Q: What surface does the nanobody cover on this TNase-like domain-containing protein from Bacteroidota? Here are the sequences, each numbered sequentially rather than by an antibody scheme.

Target: MQTKANKQILVRPHYEIVKVVDGDGLIVKNIFTNKEEEIRLLGIDAPELKICKKLKNDERELHLPSEFLIELGYRSFNFLKKKAKPKTNITIIQEVKNQQDRFGRTLAYIILPNGKTLNKILIQKGYAKPYNKVYCDELSLYQKLNLKAKRKKKGLYLTTDIF

Starting nanobody: QVQLQESGGGVVGPGGSLRLACAFSGRDFSNYAMAWFRQTPGEERDFVAAIDWNGNLTSYGDFVEGRFTITRDNAKNTVNLQMNFLKPEDTADYYCAAKNVRNGLSTDIYWGQGTQVTVSS

Structure prediction before any mutation:
Amino acid sequence: MQTKANKQILVRPHYEIVKVVDGDGLIVKNIFTNKEEEIRLLGIDAPELKICKKLKNDERELHLPSEFLIELGYRSFNFLKKKAKPKTNITIIQEVKNQQDRFGRTLAYIILPNGKTLNKILIQKGYAKPYNKVYCDELSLYQKLNLKAKRKKKGLYLTTDIF
Amino acid sequence: QVQLQESGGGVVGPGGSLRLACAFSGRDFSNYAMAWFRQTPGEERDFVAAIDWNGNLTSYGDFVEGRFTITRDNAKNTVNLQMNFLKPEDTADYYCAAKNVRNGLSTDIYWGQGTQVTVSS
């Protein structure tokens, strides 16, 4: 038997979207059990919607006012709501090594009915940036797509070079 | 209307096997994810297994521990649950369920009438 030293994933079908909570988070539920689960989209980061410790750190590090960062966060939130409508059937993909964050949220890629990955769409359209604190299997790809989105002034990059 | 008819329940000794079947009719079976649940009197339904519309993705309740296998045959409009190494704890009414997963939006779940499985010590 050939043993592969490969990345391992968990494929969890039969979920649907309940609601979007911010620019990189959603509530989903299993379509059979109705058990709800909070998803933090793996590999991406969107601006915050409210004053919090992370927003204050972003304000200092990016040299952008909190009000502007919150406005950017609402643009990301509204875009995600359009792409992730309630009751949309989805499949959750997790990396075995990256199953939950420190808050207990599920770290995952979300596969839409058309086969596209929601996380990737947000990067490509300029509504999220690659997340720099945790390595994930898609990081290199998201970094390349982010550079392209930035050069093309997609999404949030239309009004800022950085977020 | 979707109609579901279970069969294959019965009485078996511990360690034995049973194969449940669920016949699907009334709609295009290839649009539906299928599932098995079980229920004992006075308890909530427990999720047993699910299989996607094309048969490629399956999931199982934790208590299954590799003992059960869900399959489907889209040519015959059936879903099966192969149950091996049965334990007295597996005694329950087993229900087939169907949910359309190909229209993009979630719909109501259709339920069968159930088939009794009894594992006697």

A: It covers a patch of strands and loops. Target F32 sits against the binder's framework, CDR1 and CDR2. CDR2 also meets target V11, P13 and H14, while CDR3 reaches target E16, K87 and N89. All structures and outcomes here are predictions, and experiments could disagree. Each trial mutates the binder and is compared with the reference, the best design so far.

Q: Trial 1 makes K99L and L105Y in CDR3. What do those positions touch?

A: K99 forms a salt bridge with target E16 and rests on I31 and F32; L105 grazes target P86 through N89. The variant underperforms in silico, with no reliable pose. Losing the long, charged lysine may be the cost.

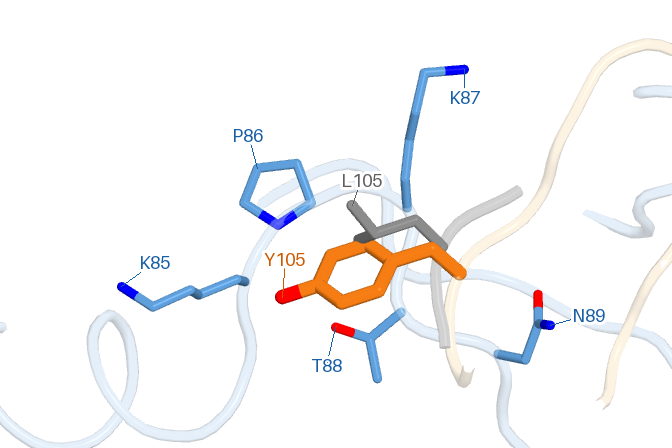
L105Y beside target K85 through N89, with the old side chain gray, the new one orange and the target blue. Here and below, any dashes link polar atoms that lie close in one sampled model; the discussion ignores those that don't recur across predictions.

Q: What about L57Y and N103Y in trial 2?

A: L57, in CDR2, lies against target V11 and P13; N103, in CDR3, has no lasting contact. This pair outperforms in silico and becomes the reference. Y57 keeps the same partners and Y103 brushes target N89. An aromatic ring may cover the proline better, though either mutation could be responsible.

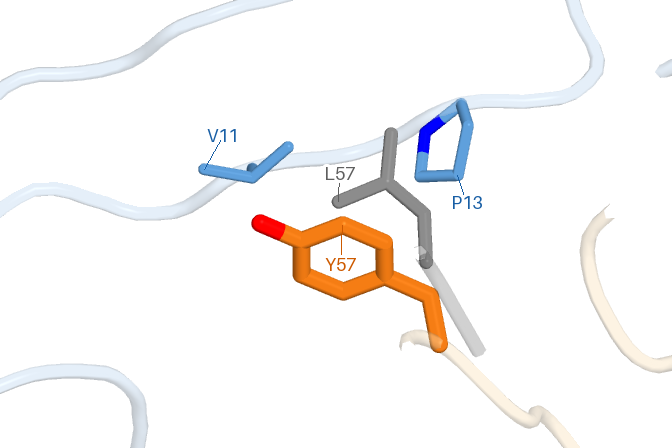
L57Y with target V11 and P13.

Q: Trial 3 combines D52T and S106Y. How does it fare?

A: D52, in CDR2, touches target P13 and hydrogen-bonds to H14. S106, in CDR3, hydrogen-bonds to target E16 and pairs backbones with K87. In silico, the variant underperforms badly. No dependable pose emerges, perhaps because these polar contacts need a close fit.

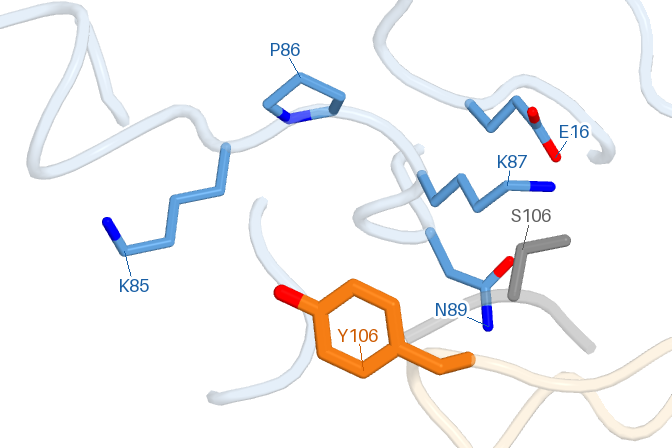
S106Y overlaid on the reference pose, near target E16, K87 and N89.

Q: And trial 4, with A35R and I109L?

A: A35, in CDR1, sits against target F32, while I109, in CDR3, skims target I31 and F32. The pair underperforms by a wide margin in silico, without a credible pose. A long, charged arginine probably crowds the space that the phenylalanine occupies.

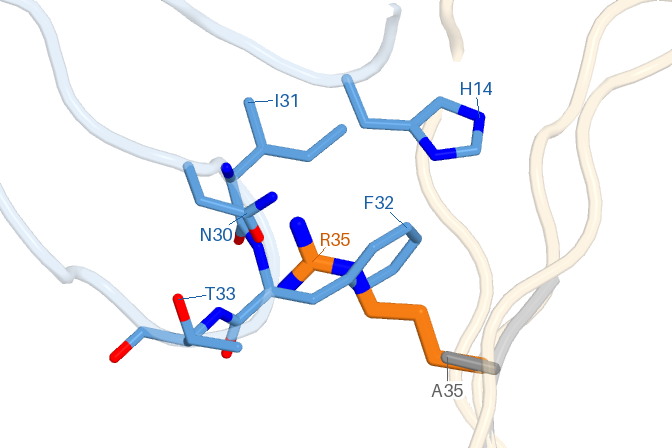
A35R overlaid on the reference pose, near target I31, F32 and T33.

Q: Trial 5 pairs Y103G with L105Y. What happens?

A: Y103 only brushes target N89, and L105 grazes target P86 through N89. The result outperforms in silico, so both mutations are kept. G103 and Y105 now hydrogen-bond to N89 through the backbone, and Y105 lies on target K87 and T88. Glycine may let the loop settle against that strand. Tolerance of L105Y here points toward K99L as the problem in trial 1.

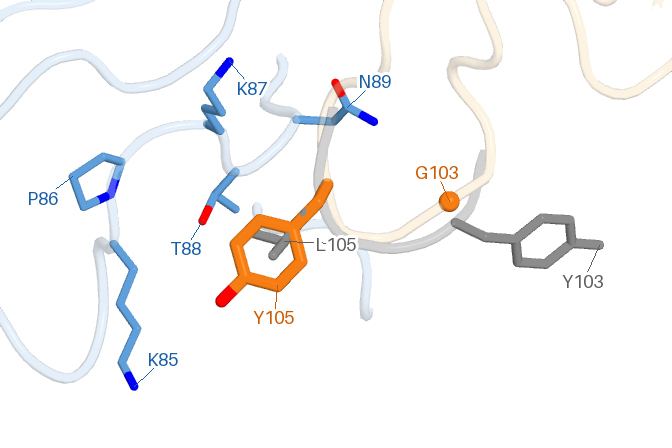
Y103G and L105Y along target K85 through N89.

Q: What do G103D and G104V do in trial 6?

A: Both glycines make backbone hydrogen bonds with target N89. Replacing them yields a design that severely underperforms in silico and has no trustworthy pose. Aspartate may restrict the turn, or valine's branch may crowd the paired backbones.

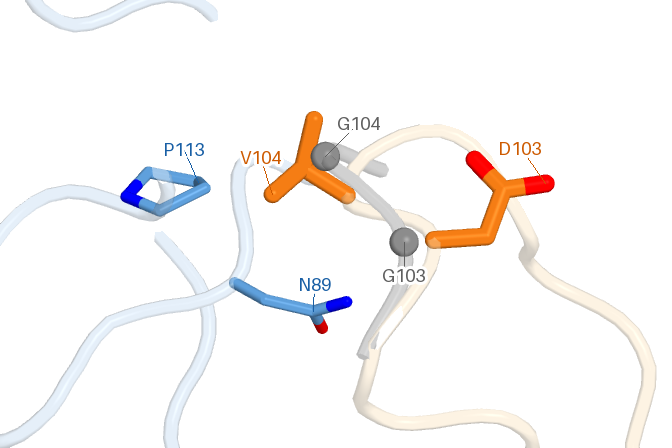
G103D and G104V overlaid on the reference pose, near target N89 and P113.

Q: How about Y105W and S106T in trial 7?

A: Y105 lies on target K87 and T88 and bonds to N89; S106 bonds to target E16 and K87. The variant underperforms heavily in silico. T106 preserves those bonds, but W105 retains only K87. The extra bulk at either position may shift the loop.

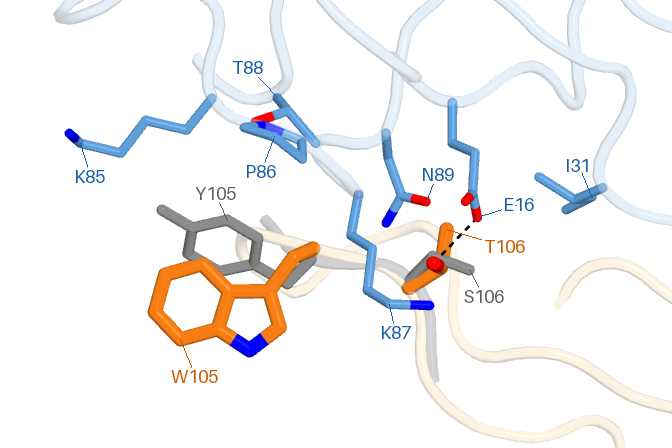
Y105W and S106T near target E16, K87, T88 and N89.

Q: Trial 8 makes D52N and Y57D. What follows?

A: D52 hydrogen-bonds to target H14, and Y57 covers target P13. In silico, this design greatly underperforms, leaving the pose uncertain. A small, charged aspartate is probably a poor partner for proline's nonpolar ring.

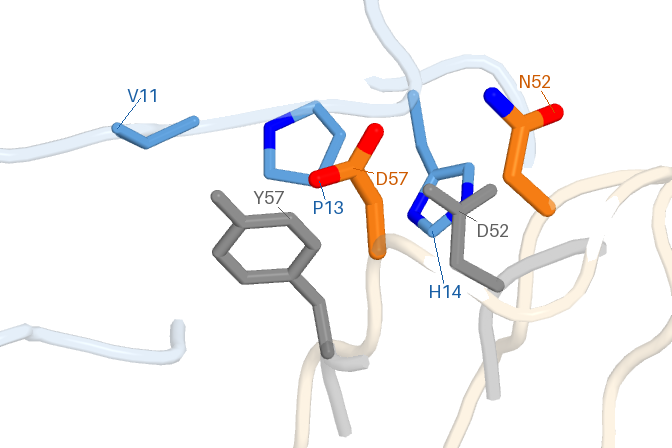
D52N and Y57D near target V11, P13 and H14.

Q: What comes of A35R with G104I in trial 9?

A: A35 contacts target F32, and G104 pairs backbones with target N89. The combination underperforms sharply in silico, with no convincing pose. Arginine may crowd F32, and isoleucine branches near the backbone as valine does, so either could be responsible.

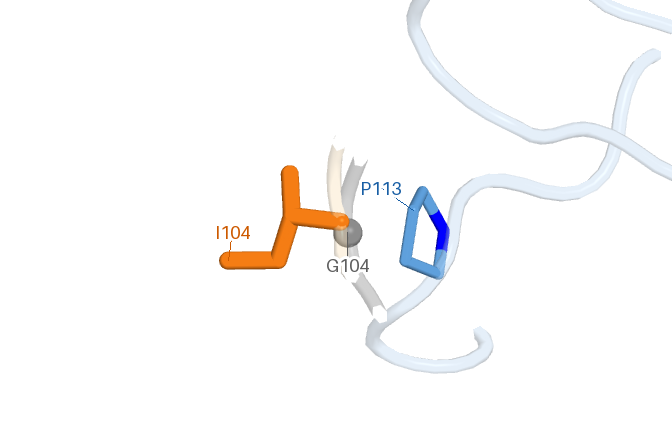
G104I near target P113.

Q: And N31R with G104Y in trial 10?

A: N31, in CDR1, has no steady contact, while G104 pairs backbones with target N89. This design strongly outperforms in silico and becomes the reference. Y104 keeps that pairing and adds packing on target T88 and P113, although K99's salt bridge and Y105's bond to N89 disappear. R31 makes no steady contact either, so the tyrosine's added surface is the likelier, unproven, explanation.

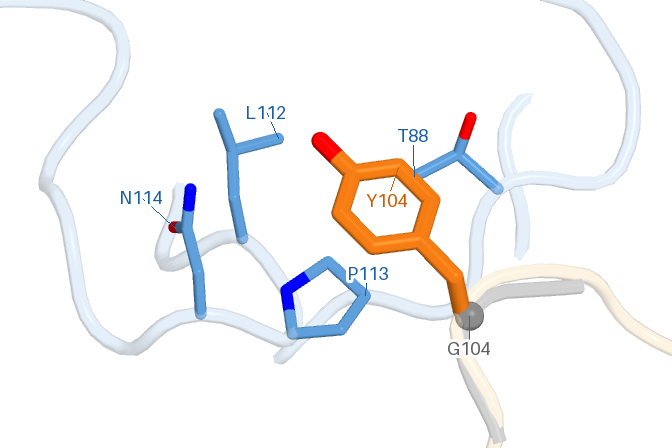
G104Y beside target T88, L112, P113 and N114.

Q: Trial 11 changes CDR2 with I51F and Y57V. What is the effect?

A: I51 grazes target H14, and Y57 spans target P13 and H14. The variant underperforms markedly in silico. F51 has no lasting contact, V57 reaches only P13, and D52 loses its bond to H14, though K99's salt bridge returns. Weaker coverage of the histidine may explain it.

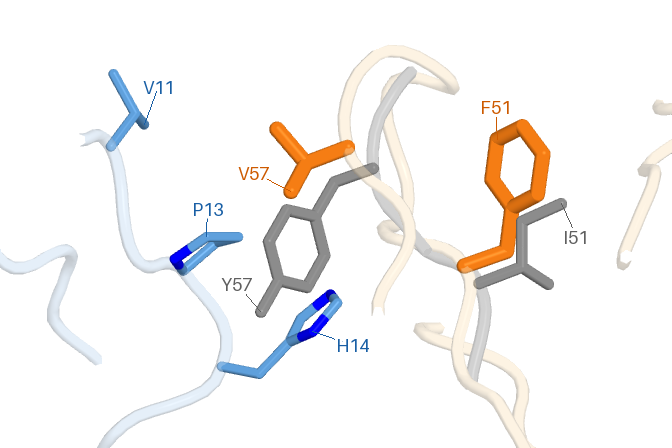
I51F and Y57V near target V11, P13 and H14.

Q: What about I51S and K99H in trial 12?

A: I51 skims target H14; K99 rests on target I31 and F32. In silico, the pair underperforms by a long way. The new residues keep those contacts, and Y57 gains target V11, but binder A33 and Y57 lose H14 and D52 no longer bonds to it. This suggests a shift around the histidine.

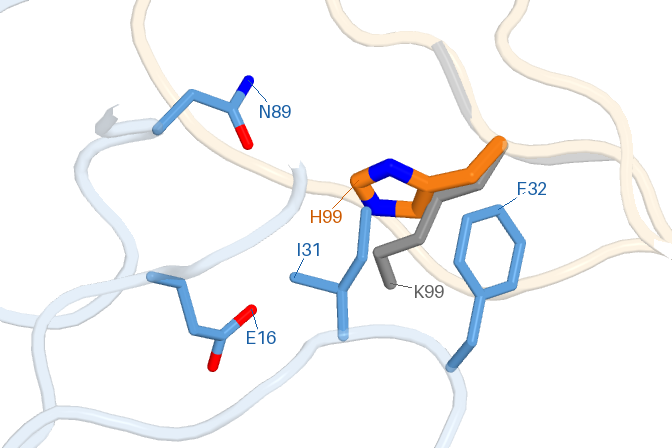
K99H near target E16, I31, F32 and N89.

Q: How do D52N and V101L fare in trial 13?

A: D52 bonds to target H14, while V101, in CDR3, lightly touches target H14, I31 and N89. The design underperforms in silico. Both replacements keep those contacts, so the contacts do not explain the result.

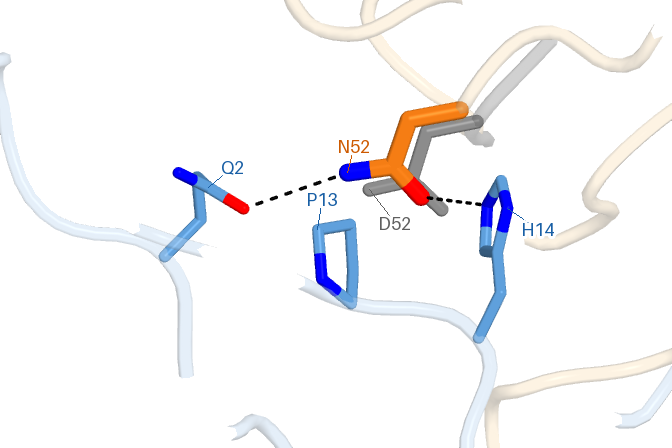
D52N near target Q2, P13 and H14.

Q: Trial 14 makes K99E and S106V. What happens?

A: K99 rests on target I31 and F32; S106 bonds to target E16 and K87. The pair underperforms drastically in silico, and no reliable pose remains. Glutamate may repel E16, and valine lacks a hydroxyl to offer it.

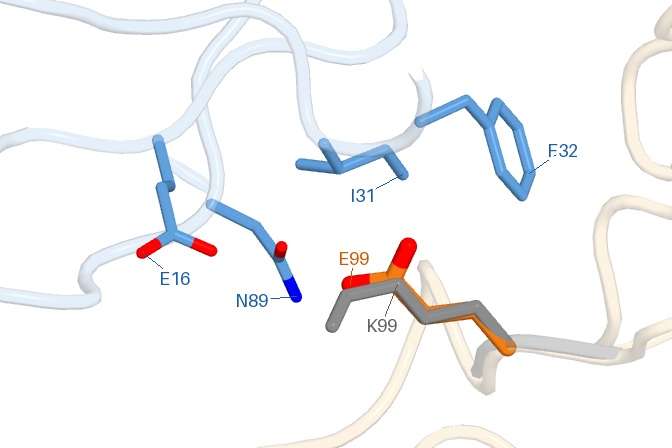
K99E overlaid on the reference pose, near target E16, I31 and F32.

Q: And A50E with S106H in trial 15?

A: A50, in CDR2, contacts target F32, and S106 bonds to target E16 and K87. In silico, this variant underperforms substantially. H106 keeps those bonds, E50 adds one to target H14 and K99's salt bridge returns, but Y57 leaves H14. Burying a charge beside F32, or enlarging position 106, may outweigh the gains.

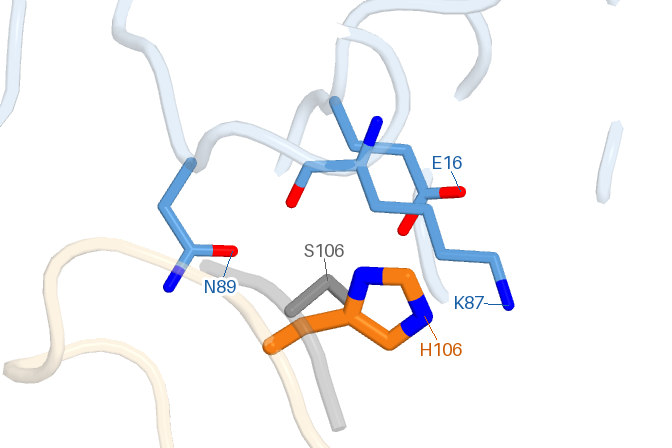
S106H near target E16, K87 and N89.

Q: Which design is best overall?

A: The trial 10 design, which carries N31R, L57Y, N103G, G104Y and L105Y. It far outperforms the start in silico, with a confidently predicted interface.

Final nanobody: QVQLQESGGGVVGPGGSLRLACAFSGRDFSRYAMAWFRQTPGEERDFVAAIDWNGNYTSYGDFVEGRFTITRDNAKNTVNLQMNFLKPEDTADYYCAAKNVRGYYSTDIYWGQGTQVTVSS

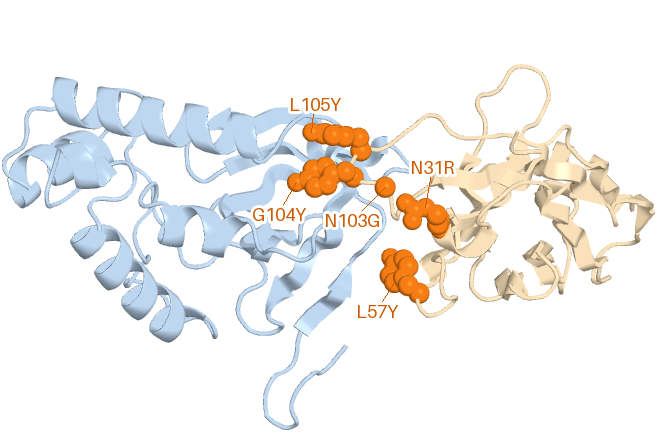
The final complex, with the target pale blue, the binder pale orange and the mutated side chains as orange spheres.

Q: What does this target want from a binder?

A: The predictions favor a nonpolar pocket for target F32, lined by binder A33, A35, F37, F47 and A50, with K99 alongside. For target P13 and H14, they favor aspartate at binder position 52 and an aromatic ring at 57. In CDR3, they favor flexible glycine at 103, tyrosines at 104 and 105 covering target T88 and P113 between them, and a small serine at 106 bonding to target E16, with backbone pairing to K87 and N89.

They disfavor charges at binder positions 35 and 50, valine or isoleucine at 104, larger residues at 106, replacing K99, and loosening the hold on target H14. Restoring the salt bridge to E16 does not by itself rescue a design. Because the mutations come in pairs, these individual preferences remain inferences.